The target was a DUF7718 domain-containing protein from the Microgenomates group.

Target sequence: MGNKSKFRHSKGKNLEKRLLIPVKPNRKIKEEKNETVTRRFYLSDSDRIIYSYEIDQKGVIQKVVDVSYDININGKWITIMRYDSKHGFLHRHMRVSLDNPSDTPTTIGVRKRGKPHSWLTWARKDVSKNFLNYRTGFFKRSKIRDLY

Starting minibinder sequence: MKPKTPKEKKAFDLILKRAKAQGLDKDQISDAQQLYAARNGPEAVKLPNSKGADNKNDPAYQVMLEVEKELA

Modelled complex:
């Protein structure tokens, strides 16, 4: 049940008081609230993509929140690579190794300046096409062989 | 998820039935169907360094395995 976020219930109720909006009764304000959608796509029984994006009311993708490539090691899912677009550019983060969870971020170049839909598609395709290489590199850096 | 073969359609229907009977939610049903397709579908990929995940505690994975065995 990874799609249910408990933190939506933990939005501070004190913040609700501070965000009181003087709204006229009987008038539905058109809120431009983006919705976050999270999806899973399994590449194998031990490799998956989890990706999240924000859409507007018309279903148009406004932001790539995260595109993660996870591997399963001994029953635990470990993210070894992810993309996000937090600063207006698509960034790739590579986990160094199993023992070193530090990320090494790389800005994906200016040729990836597109709409968020294009970034999401590109990131998902990159993982789908190349996950065996990313997996192999991670195992090498982690000194993992056929241990699982 | 749309099945790509008649065998996948049968598996997905069985997964839906068994998962609902166990109280699994929509996401767990989707996971089980995707896992079946990833292991048994026409685009299944065999990984040279993977013996498969040890997912004994994942009920979606277990439902998928039960259906895989039944349809073997």
């Amino acid at each position: 049940m990874g799609n249910k976020s408990k933190f939506r219930h933990s939005k501070g109720k004190n913040l609700e008081k501070r965000l009181l909006i003087p709204v006229k009764p009987n008038r539905k304000i058109k809120e431009e609230k983006n919705e976050t959608v999270t999806r899973r796509f399994y590449l194998s029984d031990s490799d998956r993509i989890i990706y999240s994006y924000e859409i507007d009311q018309k279903g148009v993708i406004q932001k790539v929140v995260d595109v993660s490539y996870d591997i399963n090691i001994n029953g635990k899912w470990i993210t070894i690579m992810r993309y996000d677009s937090k600063h207006g550019f698509l960034h790739r983060h590579m986990r160094v190794s199993l023992d070193n969870p530090s990320d090494t971020p790389t800005t994906i170049g200016v040729r990836k300046r597109g709409k968020p839909h294009s970034w999401l598609t590109w990131a998902r395709k990159d993982v789908s096409k190349n996950f065996l290489n990313y997996r192999t590199g991670f195992f090498k850096r982690s000194k993992i062989r056929d241990l699982y | 998820m749309k099945p790509k073969t008649p065998k996948e359609k049968k598996a997905f229907d069985l997964i839906l039935k068994r998962a609902k009977a166990q109280g699994l939610d929509k996401d767990q049903i989707s996971d089980a169907q995707q896992l079946y397709a990833a292991r048994n579908g026409p685009e299944a990929v065999k990984l040279p360094n993977s013996k498969g995940a040890d997912n004994k505690n994942d009920p979606a994975y277990q439902v998928m395995l039960e259906v895989e065995k039944e349809l073997a």

All structures and effects described here were computed from predicted models of the binding interface, not measured.

The first design, Q34E/A38T, was strongly disfavored by the calculation, and no reliable complex was obtained. In the binder's second helix, Gln34 had hydrogen bonded to the backbone of target Arg40 and Tyr42, while Ala38 lay against target Ser44. Glutamate lacks the amide's hydrogen bond donor, and threonine is bulkier than alanine and less suited to a helix, so either change could have been responsible.

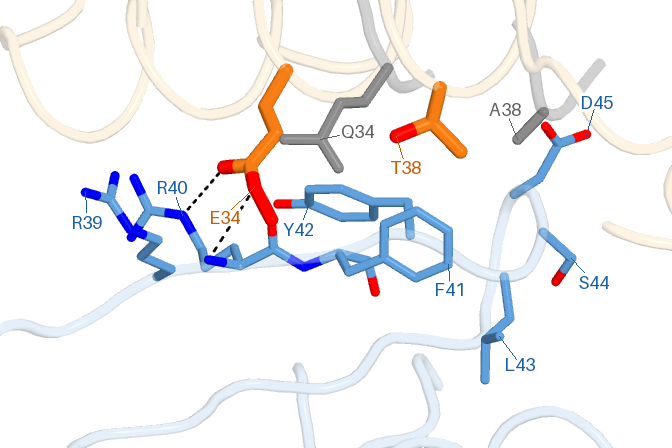
Q34E/A38T near target Arg40, Tyr42 and Ser44, with old side chains in gray, new ones in orange and target residues in blue. In every panel, a dashed line is a polar contact in that particular model; some don't hold up in repeat predictions, and the text doesn't count them.

L47K came out about level with the parent sequence in the prediction. In the binder's loop, Leu47 had rested on target Leu132, whereas lysine lay against target Tyr148. One contact may have compensated for the other, and the change was not kept.

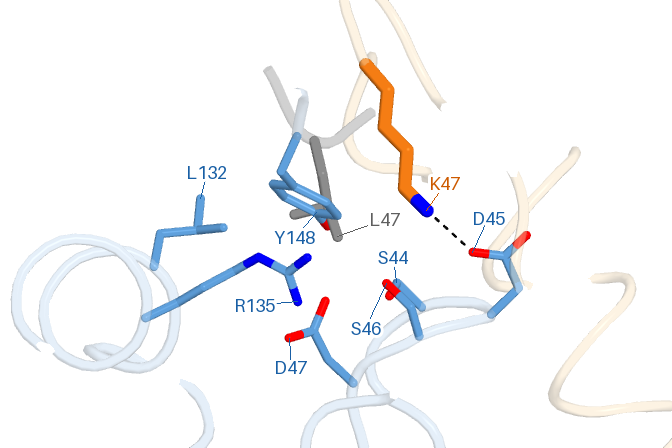
L47K with target Leu132, Arg135 and Tyr148.

K51F/K56S was predicted to stabilize the complex and became the parent sequence. Loop residue Lys51 had leaned on target Tyr148, but phenylalanine settled against target Ile73 and Ile144, nonpolar partners well suited to an aromatic ring. Position 56 made no steady contact in either form, which points to Phe51 as the likelier cause, although it was not tested alone. Binder Val45 also gained contact with target Leu132, and the backbone of binder Asp54 bonded to target Asn72.

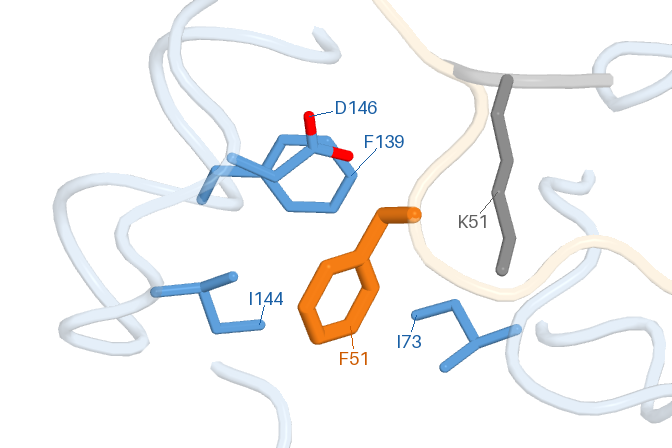
K51F near target Ile73, Phe139 and Ile144, with the old binder laid onto the new pose.

With Q34Y/L35V/G52H, the design fell far behind in the prediction and had no dependable binding position. The binder lost the Gln34 amide that bonded to the target strand, and a shorter side chain replaced Leu35, which had packed against target Tyr42. Its loop also lost Gly52, whose backbone had bonded to that of target Asn74. Glycine can adopt shapes that histidine cannot, but the separate effects were unresolved.

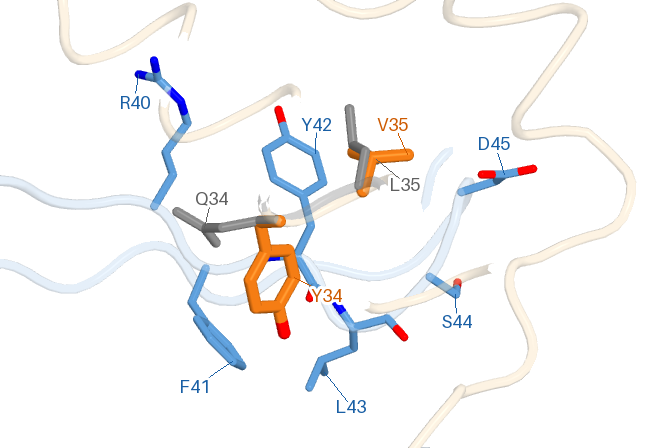
Q34Y/L35V near target Arg40, Phe41 and Tyr42, with the variant laid onto the earlier pose.

L16E/N55Q was inferior by the score. Binder position 16, in the first helix, had no steady target contact before or after. In the loop, Asn55 had hydrogen bonded to the backbone of target Asp45, whereas glutamine found no lasting partner, and the contacts gained by binder Val45 and Asp54 disappeared. The longer amide may have fitted poorly, though a charge at position 16 could also have disturbed the fold.

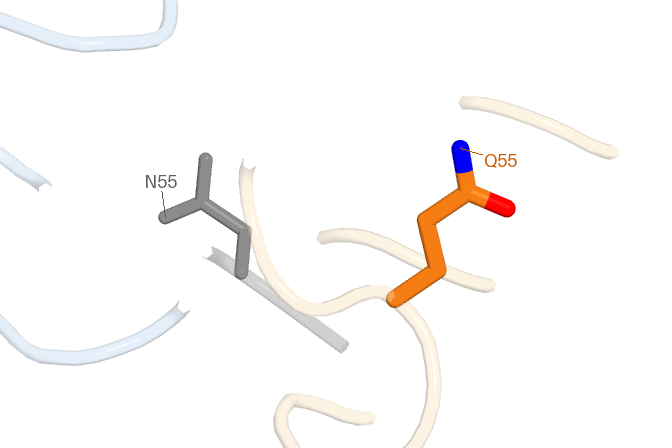
N55Q with the old binder laid onto the new pose and no target residue close enough to be drawn.

The calculation heavily disfavored F51N/A53L/D58N, for which it could not place the binder with confidence. All three changes lay in the loop. Asparagine was a small, polar substitute for the Phe51 ring against target Ile73 and Ile144, and leucine added bulk where Ala53 had met target Ser46 and Asn72. Binder Asp58 had only grazed target Tyr42. Loss of the ring was a plausible but unproven cause.

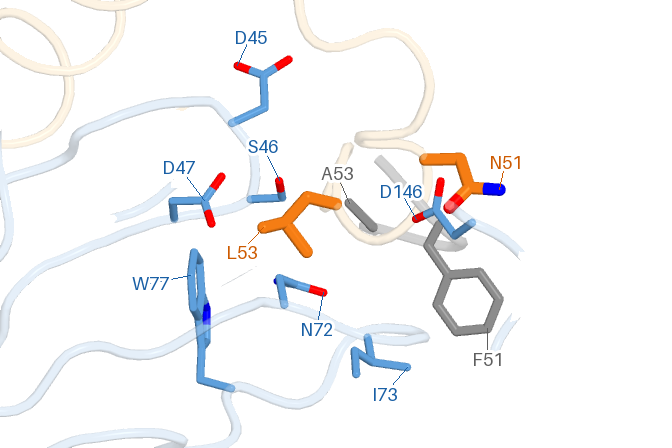
F51N/A53L near target Ser46, Asn72 and Ile73, with the variant laid onto the earlier pose.

A38P alone was predicted to destabilize the complex greatly, leaving no credible pose. Binder Ala38 had only brushed target Tyr42, Leu43 and Ser44, so lost contact hardly explained the result. Proline lacks a backbone NH and restricts the chain's geometry, and it probably distorted the helix that presented Gln34 to the target.

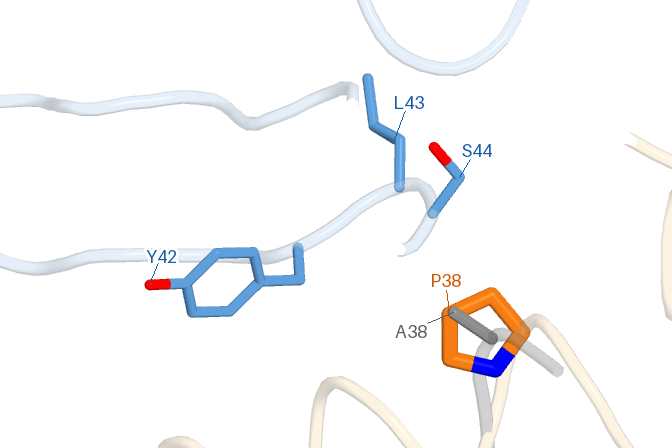
A38P beside target Tyr42, Leu43 and Ser44.

Q34K/Y61F was far inferior by the score, and the binder's placement was uncertain. Lysine could not both donate and accept hydrogen bonds as Gln34 could, and it brought a positive charge near target Arg40. In the binder's third helix, phenylalanine lacked the hydroxyl through which Tyr61 had bonded to target Asp45. Either loss might have contributed.

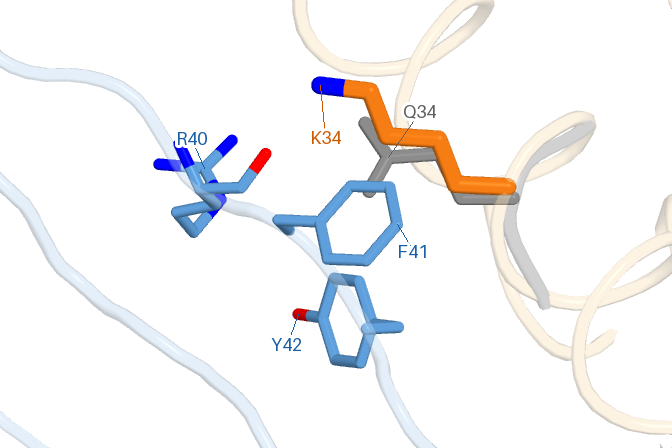
Q34K near target Arg40, Phe41 and Tyr42, with the variant laid onto the earlier pose.

D27T/Q34T came out far behind in the prediction, with no trustworthy arrangement of the chains. Binder Asp27, in the second helix, had made only glancing contact with target Arg40. Threonine at position 34 was probably too short to reach the target backbone as glutamine had. Every replacement of Gln34 had now fared badly, suggesting a need for both its length and its amide, although other changes always accompanied it.

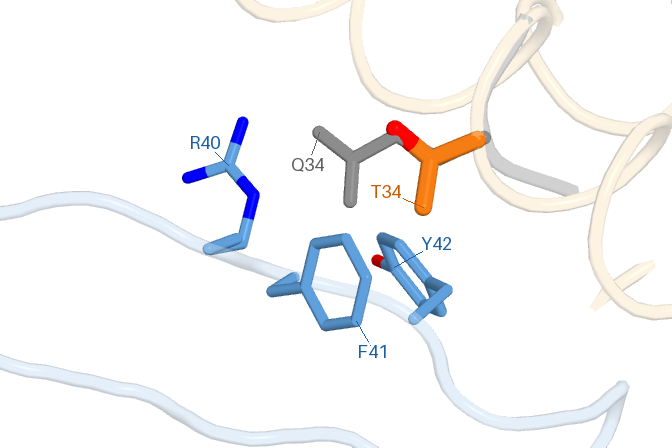
Q34T near target Arg40, Phe41 and Tyr42, with the variant laid onto the earlier pose.

The single change P48V was strongly disfavored by the calculation and yielded no well-defined complex. Binder Pro48 had packed against target Tyr148. Since valine is also nonpolar and similar in size, the more likely loss was proline's constraint on the backbone, which may have shaped the loop leading to Phe51.

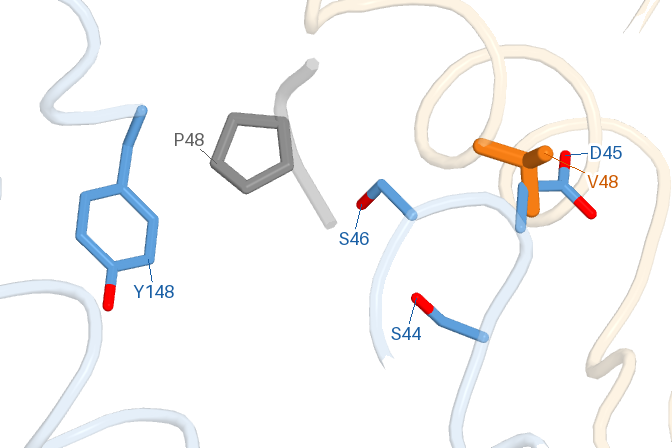
P48V near target Ser46 and Tyr148, with the variant laid onto the earlier pose.

A53S/D54M/N55R was predicted to destabilize the complex. In the binder's loop, Ser53 only skimmed target Asn72 and Gly75, where alanine had packed against target Ser46 and Asn72. Met54 reached target Trp77, but the backbone bond from position 54 to target Asn72 was gone. Arg55 scarcely met target Gly75 and lost the bond to the target Asp45 backbone. The new nonpolar contact apparently did not repay these losses.

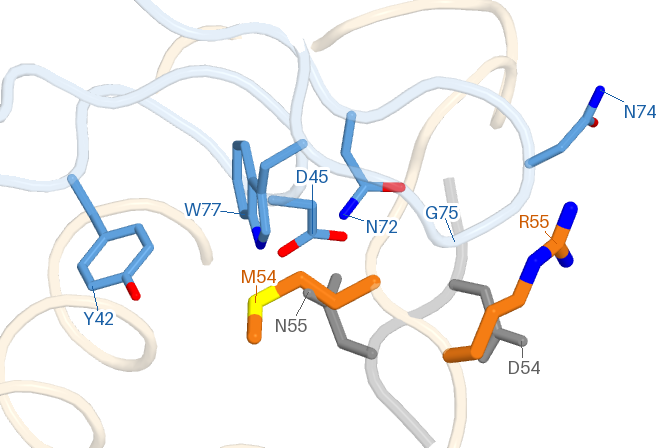
D54M/N55R with target Asp45, Asn72, Gly75 and Trp77.

V45I came out ahead in the prediction and was adopted into the parent sequence. In the binder's loop, valine had contacted target Phe131 and Leu132, while isoleucine contacted only Phe131. The extra carbon may have fitted this nonpolar helical surface better, but the contacts alone did not explain the gain.

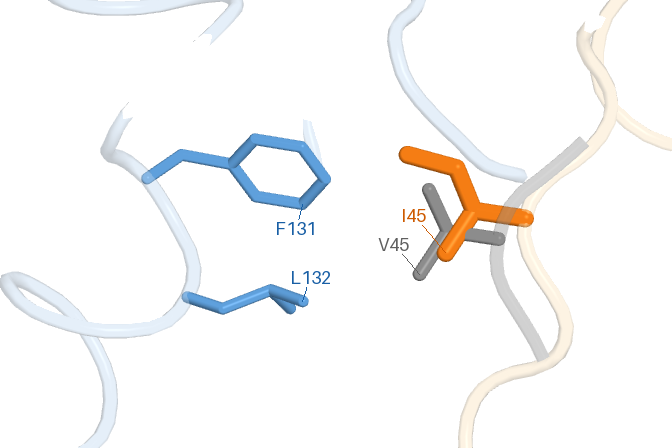
V45I beside target Phe131 and Leu132.

N57D/Y61W was inferior to this parent sequence by the score. Binder loop position 57 made no steady contact in either form. Trp61 still packed against target Asp45 but lacked tyrosine's hydrogen bond to it. The binder shifted, gaining contact between its Asn49 and target Phe139 but losing the backbone bond from its Gly52 to target Asn74. The larger ring may have prompted the movement.

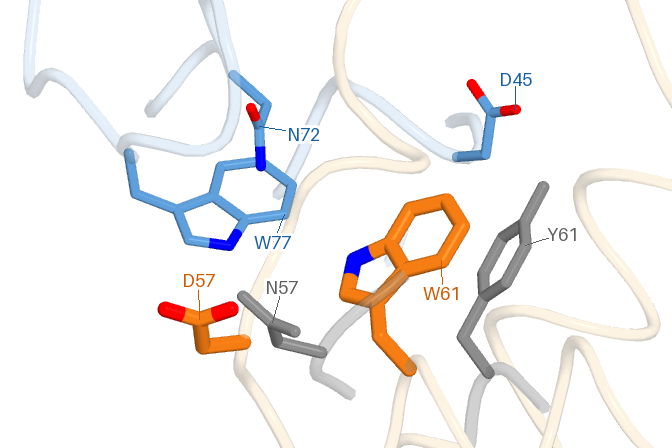
N57D/Y61W with target Asp45, Asn72 and Trp77.

A large destabilization of the complex was predicted for N49D/F51K/A53F. Binder Phe51 had been lodged among target Ile73, Phe139, Ile144, Arg145 and Asp146, whereas lysine made no steady contact. Binder Asp49 only brushed target Leu147, and Phe53 kept contact with target Asn72 but not Ser46. Hydrogen bonds from binder Gly52, Asp54 and Asn55 also vanished. This was consistent with Phe51 anchoring the loop, though the other changes may have added to the damage.

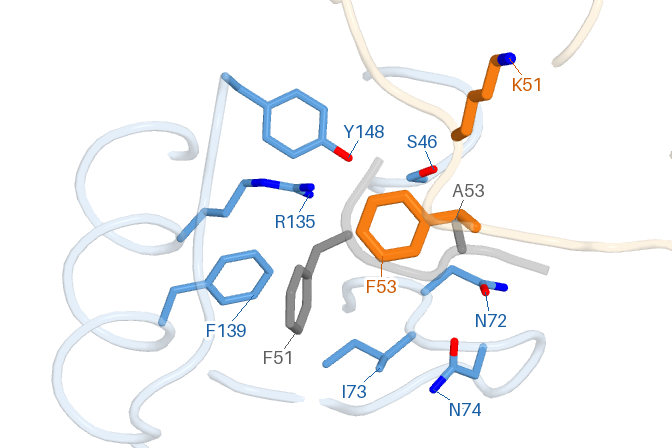
F51K/A53F near target Ile73, Asn72 and Phe139, with the old binder laid onto the new pose.

The calculation neither favored nor disfavored A53K/Y61M, and the parent sequence was retained. Binder Lys53 formed a salt bridge with target Asp45, while Met61 lost tyrosine's hydrogen bond to that residue and made only faint contacts. Binder Asp58 gained a bond to target Trp77, but the backbone bonds of binder Gly52 and Asp54 were lost. Gains and losses seemingly balanced, suggesting that position 53 could accept a long side chain and that target Asp45 could accept a different partner.

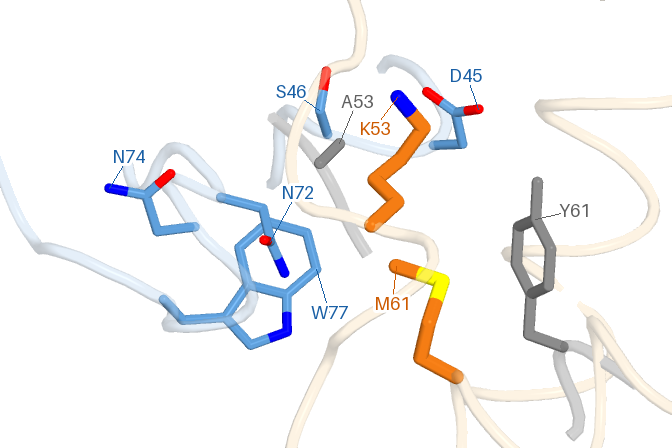
A53K/Y61M with target Asp45, Ser46 and Trp77.

N55Q on its own came out behind in the prediction. Binder Asn55 had bonded to target Asn72 and the backbone of target Asp45, and glutamine kept neither interaction. Nearby, binder Gly52 lost its bond to target Asn74. Because the amide chemistry was unchanged, the extra methylene probably put the group out of position.

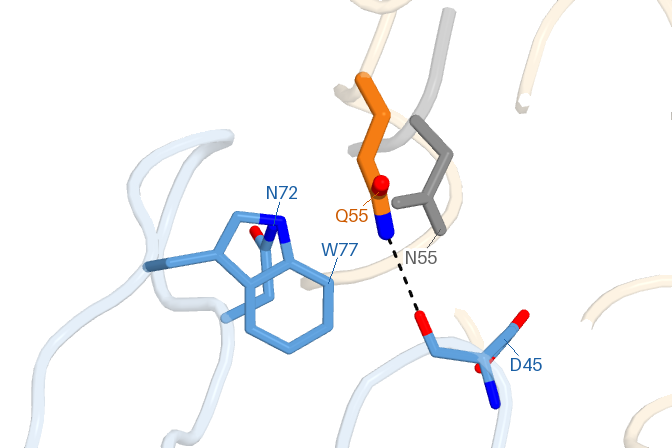
N55Q with target Asp45, Asn72 and Trp77.

Q33I/N57D/Q62L was superior by the score and became the parent sequence. Binder positions 33 and 62, in the second and third helices, had no steady target contact before or after. Asp57 gained a backbone-to-backbone bond with target Gly75. New hydrogen bonds also joined binder Asp31 to target Tyr42, binder Asp58 to target Trp77, and binder Tyr61 to the target Asp45 backbone, while the bond to target Asn74 was lost. The changes may have reseated the binder, but none could be credited alone, particularly as N57D had also appeared in a disfavored design.

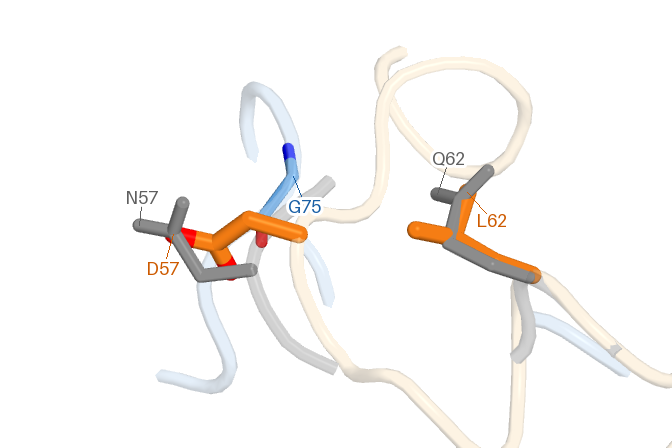
N57D/Q62L near target Gly75, with the old binder laid onto the new pose.

This design, carrying Q33I/V45I/K51F/K56S/N57D/Q62L, was the best overall. It came out far ahead of the starting sequence in the prediction, with a confidently modelled interface.

Final sequence: MKPKTPKEKKAFDLILKRAKAQGLDKDQISDAIQLYAARNGPEAIKLPNSFGADNSDDPAYLVMLEVEKELA

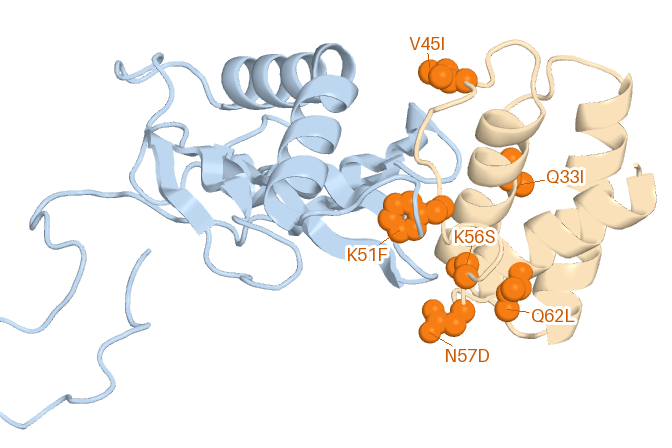
The final complex, with the target in pale blue, the binder in pale orange and side chains that differ from the start as orange spheres.

The predictions favored a binder with an intact helix along the target strand from Arg40 to Ser44. There, binder Asp31 paired with target Arg40, Gln34 offered a long, neutral amide to the backbone, Leu35 covered target Tyr42, and a small Ala38 faced target Ser44. Target Asp45 was met by a positive charge from binder Arg39 and a hydroxyl from binder Tyr61.

In the binder's loop, the predictions favored an aromatic ring at position 51 against target Ile73, Phe139 and Ile144, proline at 48 and the short amide of asparagine at 55. Isoleucine was preferred to valine at 45, although neither Ile45 nor Asn55 was among the final model's contacts. The loop also supplied hydrogen bonds to target Ser46, Gly75, Trp77 and Arg135, while position 47 tolerated leucine or lysine.

The clearest changes to avoid, each disfavored by the calculation on its own, were proline at 38, valine at 48 and glutamine at 55. Replacing Gln34 or putting a polar side chain in place of Phe51 also appeared costly, though that evidence came from combined changes.